Side-chain swaps in an antibody against a COX assembly protein

The starting design was an antibody Fv modelled against COX assembly mitochondrial protein homolog isoform X2 from Oscarella lobularis, resting on a mostly helical surface. All structures and binding outcomes here were computed, not measured.

Target: MSVVLPDGKLRRVEEDVLIPKIMREEAMKRCDKHVQAFIECCKGRTVTMAFKCRKENKDMKNCLVTNFQDPALFEECKKRYLNDREAFQEKHRNQNS

Starting design: VH: EVQLVQSGPEVKKPGASIKVSCRASGYTFTKDYITWVRQAPGQGLEWMGWILLSSGMSNSAQKFQGRVTMTTDTSTSTAYMEVRSLRSDDTAVYYCARGDPSSGTYISYLYWGQGTLVTVSS VL: DIVMTQSPLSLPVTLGQPASISCRSSRGLLSFLGVIFLNWFQQRPGQSPRRLIHNGSNRDSGVPDRFSGSGSRTDFTLKISRVEAEDVGVYYCMQSRPSSSTFGQGTKVEIK

Numbering runs sequentially along each chain. Antibody residues are marked HC (heavy chain) or LC (light chain), and unmarked residues belong to the target. The HC loops lay mainly over Q69 to A72, while the LC loops covered F68 and F74 and reached the acidic pair E15 and D16. Each variant was made from the best so far, called the working design, and compared with it.

The first variant combined HC K31S and HC Y33F. The lysine had no steady contact, while the tyrosine packed on P71 and A72 and hydrogen-bonded to D70 and the A72 backbone. The variant was expected to be a weaker binder and was dropped. Phenylalanine kept the packing but, lacking a hydroxyl, lost both hydrogen bonds, the likeliest cost.

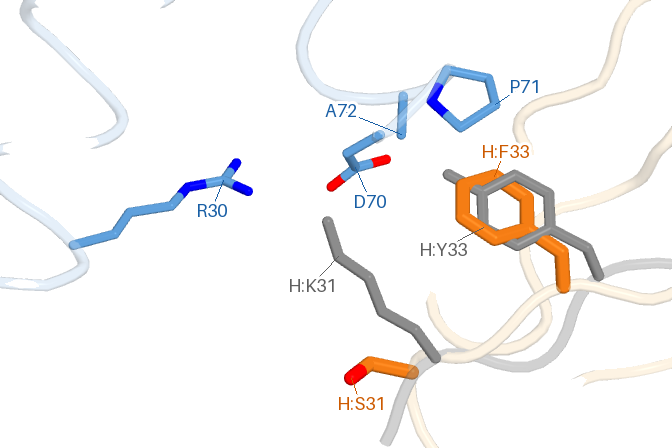
HC Y33F and HC K31S near R30, D70, P71 and A72, with old side chains gray, new ones orange and target residues blue. The close-ups each come from a single predicted structure, whose polar contacts are dashed; the discussion ignores those that don't recur across predictions.

Next came HC T105S, LC V35H and LC S99H. The threonine had touched Q69, the valine V65 and Q69, and the serine F74, with a hydrogen bond to E15. Expected binding was about unchanged, so the working design stayed. HC S105 and LC H35 each hydrogen-bonded to Q69, perhaps offsetting the E15 bond that LC H99 gave up.

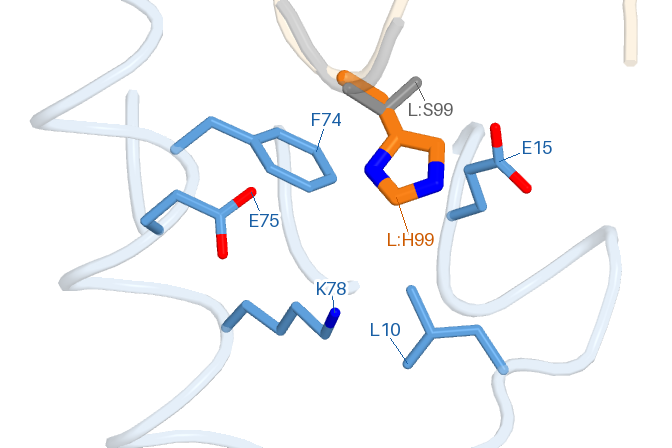
LC S99H near E15, F74 and E75.

HC S103T, HC T105S and HC I107L altered the third HC loop, where the old residues touched nothing steadily, Q69 and P71, respectively. This variant was expected to be a stronger binder and became the working design. Leucine stayed on P71, and the other two only grazed Q69. HC Y106 gained P71 and LC L33 gained V65, suggesting a snugger overall fit.

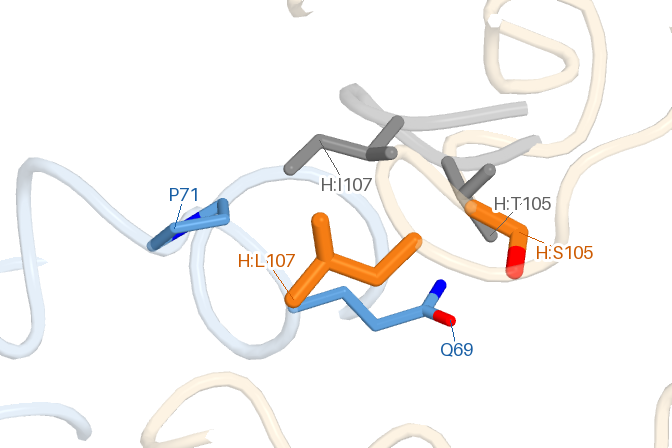
HC I107L and HC T105S beside Q69 and P71.

HC T30A and LC S101P, both at positions without steady contacts, accompanied LC F32Y, whose phenylalanine now lay on R24 and F68. A much weaker binder was expected, and the swaps were discarded. Tyrosine kept both contacts and added P20, but LC L33 left L64 and V65, and HC K31 left D70. The proline may have distorted its loop, though no swap was isolated.

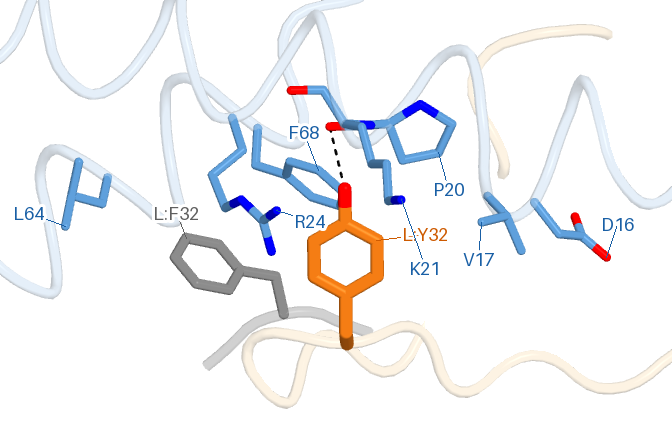
LC F32Y among P20, K21, R24 and F68.

LC F37L, LC R97S and LC S99N replaced a ring on F68 and Q69, a salt bridge to D16, and the serine at E15 and F74. The variant was set aside as a far weaker expected binder. It could not be placed reliably on the target, so any explanation is tentative, but serine cannot replace arginine's charge beside an acidic patch.

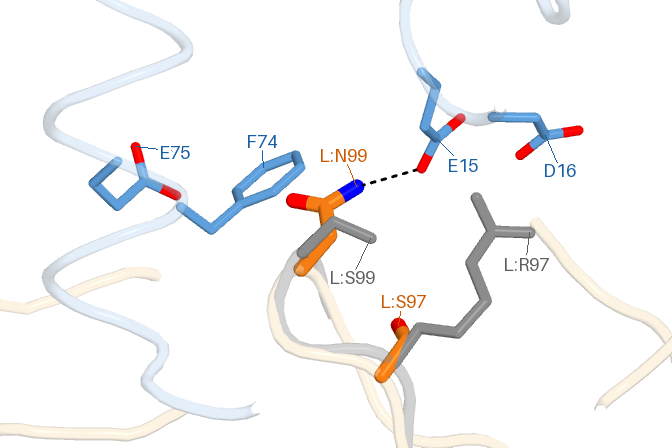
LC S99N and LC R97S with E15, D16 and F74.

Another variant carried HC K31T, HC Y33K, HC Y106F and LC F32H. All three old HC residues met D70, the lysine now through a salt bridge, and the phenylalanine touched R24 and F68. It was expected to bind much more weakly and was dropped. No dependable placement emerged, possibly because so many partners of D70 changed together.

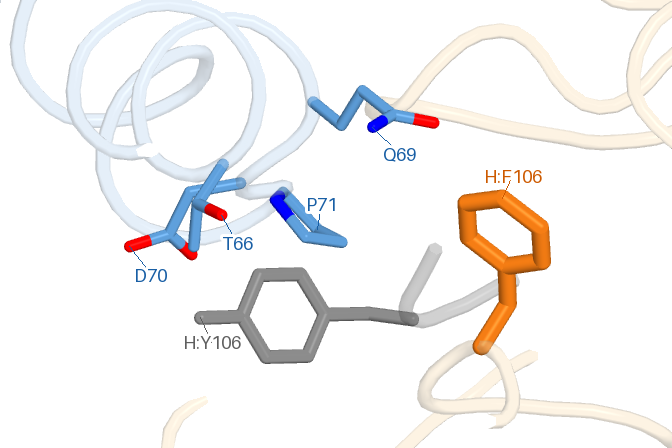
HC Y106F, laid onto the earlier pose, near T66, Q69, D70 and P71.

HC T103I and HC G104D changed a threonine brushing Q69 and a glycine whose backbone bonded to it, while LC R97L and LC S99P changed partners of D16 and E15. The expectation was a far weaker binder, and nothing was kept. Aspartate only skimmed Q69, isoleucine and leucine found no steady partner, and proline held just F74. Losing those polar links probably mattered.

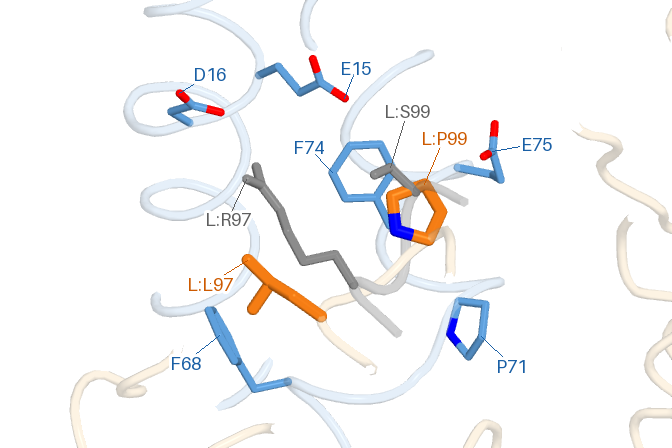
LC S99P and LC R97L near E15, D16 and F74.

LC S31N, LC F32I and LC S99V followed, at positions touching F68, then R24 and F68, then E15 and F74. Expected strength hardly moved, and the working design stood. Asparagine met D16 and P20, isoleucine packed on V17 with a backbone bond to D16, and valine made only glancing contact. The first LC loop seemed to trade one set of contacts for another.

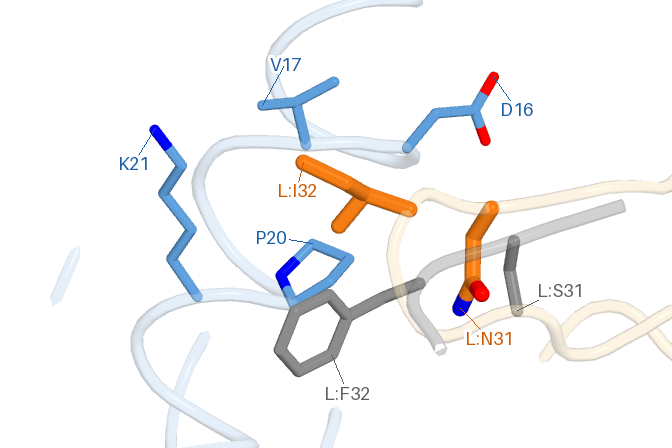
LC F32I and LC S31N by D16, V17 and P20, with the old binder laid onto the new pose.

HC K31G and LC R27L replaced residues salt-bridged to D70 and to E15 and D16, respectively. With them came HC G104R, at the backbone bond to Q69, and LC P98E, at a proline on Q69 and F74. This was expected to be a much weaker binder and was abandoned. Its position on the target was uncertain, plausibly because charge pairing was lost on both chains.

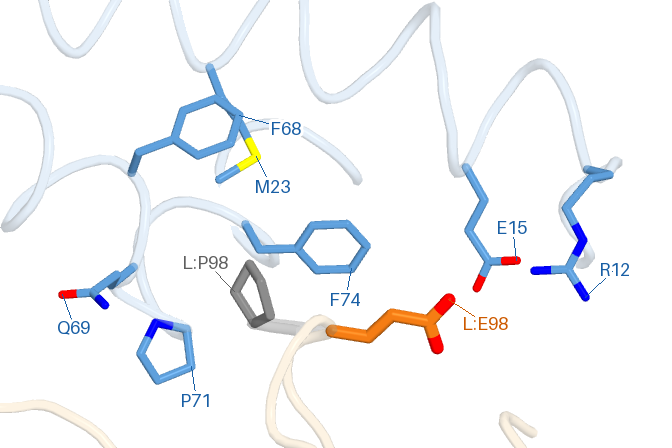
LC P98E near Q69, P71 and F74.

HC K31Y, HC W50E and LC S31L changed the lysine paired with D70, a tryptophan on P71 and E75, and a serine on F68. Far weaker binding was expected, so the working design remained. The model settled on no trustworthy arrangement. Glutamate in place of a large ring may have both lost packing and repelled E75.

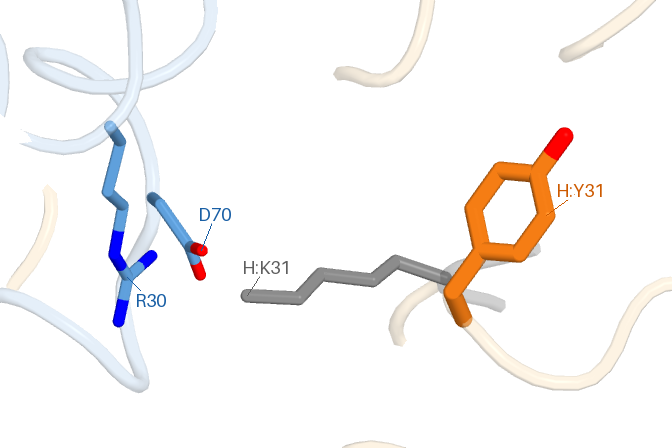
HC K31Y, laid onto the earlier pose, with R30 and D70.

LC L33W and LC V35I enlarged a leucine on L64 and V65 and a valine on V65 and Q69. Together they gave what was expected to be a stronger binder, the new working design. Tryptophan spanned R24, A27, M28, L64 and F68, and isoleucine added F68. Fuller coverage of this largely nonpolar patch probably outweighed HC K31 slipping from D70 and HC Y106 from P71.

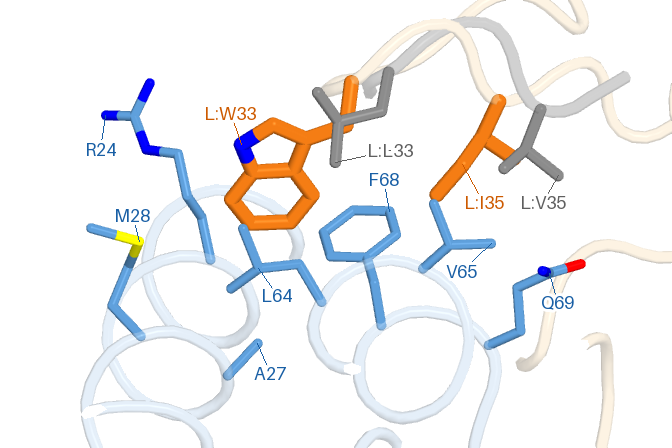
LC L33W and LC V35I against R24, A27, M28, L64, V65 and F68.

HC L107F replaced the leucine on P71, LC F32Y a ring spanning P20, K21, R24 and F68, and LC I35T the isoleucine on V65, F68 and Q69. The variant was expected to be a weaker binder and was not kept. HC F107 added T66 and D70, but tyrosine shifted to V17 and K21, and threonine also left F68. Thinner packing there was a plausible cause.

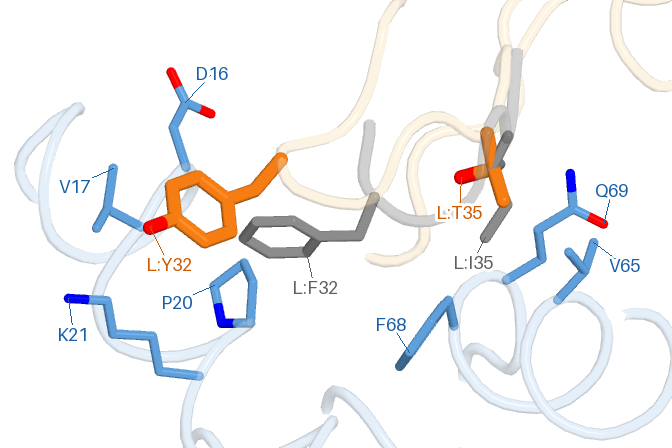
LC F32Y and LC I35T near V17, K21, V65 and F68, with the old binder laid onto the new pose.

LC W33L and LC I35V restored the smaller side chains where both larger ones touched F68. They came with LC F32Y, also at F68, and HC F29S, which had no steady contact. Expected binding fell sharply, and the variant was dropped. Leucine lost A27, M28 and L64, valine lost F68, and tyrosine lost P20. HC F29 usually supports its own loop, so its removal may also have hurt.

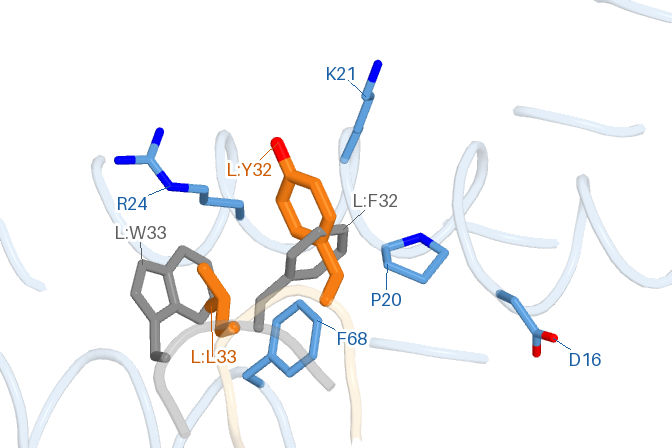
LC W33L and LC F32Y near K21, R24 and F68, with the old binder laid onto the new pose.

HC G104S, LC R27I, LC F32L and LC F37Y altered the backbone partner of Q69, the arginine bridging E15 and D16, and two rings on F68. The result, expected to be a far weaker binder, was discarded. The backbone bond and both salt bridges vanished, leucine touched only K21, and tyrosine scarcely reached F68. These losses probably added up.

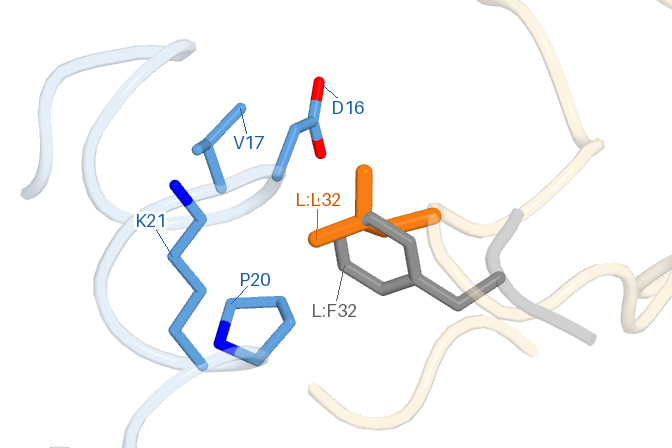
LC F32L near P20 and K21, with the old binder laid onto the new pose.

HC Y33R, LC R27E, LC F32W and LC P98A changed residues touching D70, the acidic pair, F68 and F74, respectively. A much weaker binder was expected, and the working design held. The antibody sat differently, with HC R33 paired to E86, LC E27 to R80, and LC W32 on I22, R80 and Y81. Reversing the charge facing E15 and D16 may have helped displace it.

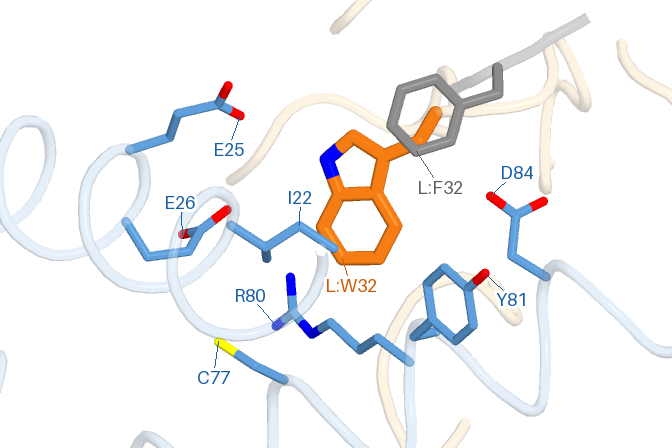
LC F32W by I22, R80, Y81 and D84, with the old binder laid onto the new pose.

HC N59D, HC L107I and LC I35Y replaced a hydrogen-bond partner of E75, the leucine on P71, and the isoleucine on V65, F68 and Q69. This variant was expected to bind far more weakly and was set aside. Aspartate put a negative charge beside E75, likely a repulsion. HC I107 kept P71, while tyrosine bonded to Q69 but lost F68.

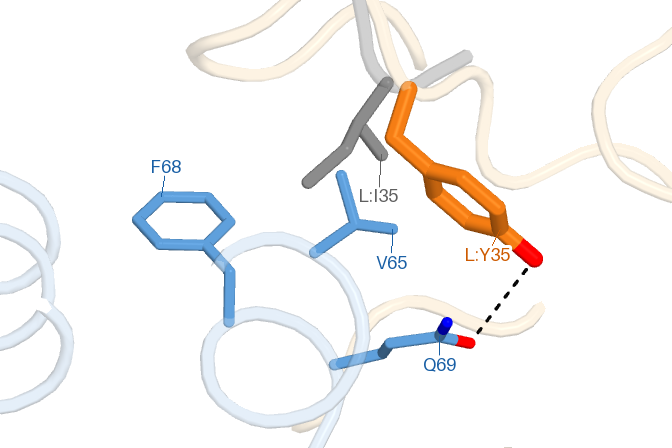
LC I35Y with V65, F68 and Q69.

HC S55N and HC Y109L, neither at a steady contact, joined LC S31F and LC S99I, where serines brushed F68 and rested on F74. The combination was expected to be a stronger binder and took over as the working design. Phenylalanine packed on P20 and F68, and isoleucine on E15 and F74. LC R97 gained a bond to the E15 backbone, though HC N59 lost its E75 bond. Added nonpolar packing was the likeliest benefit.

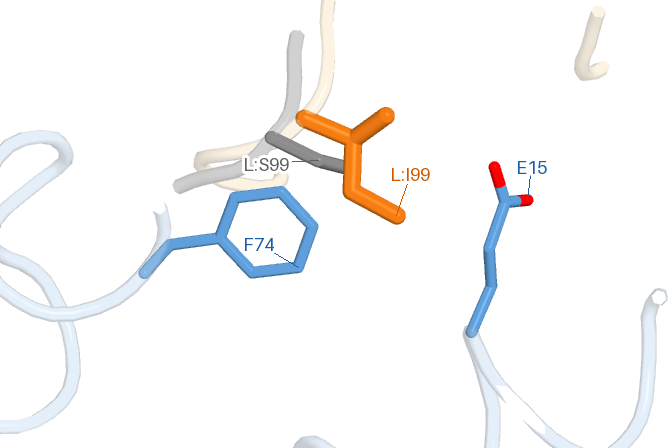
LC S99I beside E15 and F74.

LC F32H and LC I99W changed the ring on P20, K21, R24 and F68 and the isoleucine on E15 and F74. The variant was expected to be an about equally strong binder and was not adopted. Histidine kept R24 and F68, and tryptophan kept F74 while exchanging E15 for E75. Both positions appeared to allow some variety.

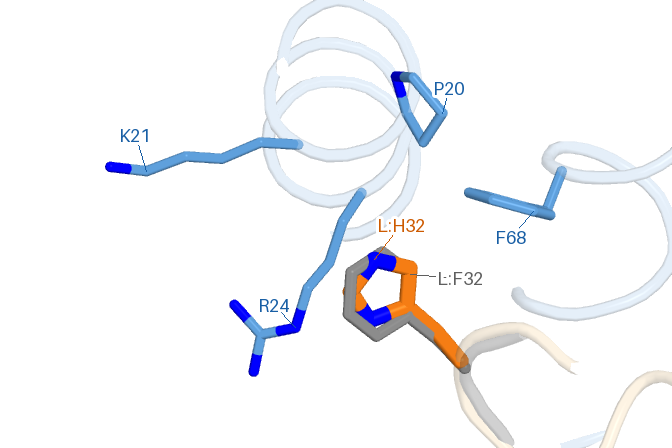
LC F32H with P20, K21, R24 and F68.

The best design therefore carried HC S55N, S103T, T105S, I107L and Y109L, with LC S31F, L33W, V35I and S99I. It had a confidently modelled interface and was expected to be a far stronger binder than the start.

Final design: VH: EVQLVQSGPEVKKPGASIKVSCRASGYTFTKDYITWVRQAPGQGLEWMGWILLSNGMSNSAQKFQGRVTMTTDTSTSTAYMEVRSLRSDDTAVYYCARGDPSTGSYLSLLYWGQGTLVTVSS VL: DIVMTQSPLSLPVTLGQPASISCRSSRGLLFFWGIIFLNWFQQRPGQSPRRLIHNGSNRDSGVPDRFSGSGSRTDFTLKISRVEAEDVGVYYCMQSRPISSTFGQGTKVEIK

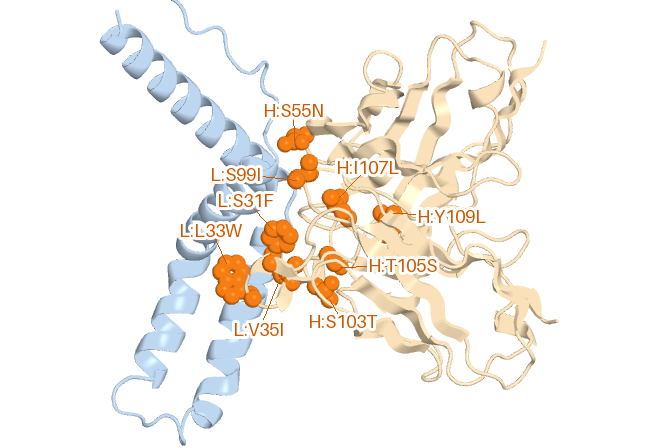
The whole final complex, with the target pale blue, the binder pale orange and side chains that differ from the start as orange spheres.

For this target, the predictions favored broad nonpolar packing around F68, supplied by LC F31, F32, W33, I35 and F37, with the tryptophan reaching A27, M28 and L64. They also favored covering P71 and F74 with HC W50, Y106 and L107 and LC P98 and I99. The polar anchors were positive LC R27 and R97 facing E15 and D16, the HC Y33 hydroxyl and HC K31 charge at D70, and the HC G104 backbone at Q69.

The predictions disfavored removing those anchors, placing acidic residues near E75 or the acidic pair, and thinning the packing around F68. Every variant with LC F32Y also fared worse. Since swaps always came in groups, these preferences remain inferences about individual positions.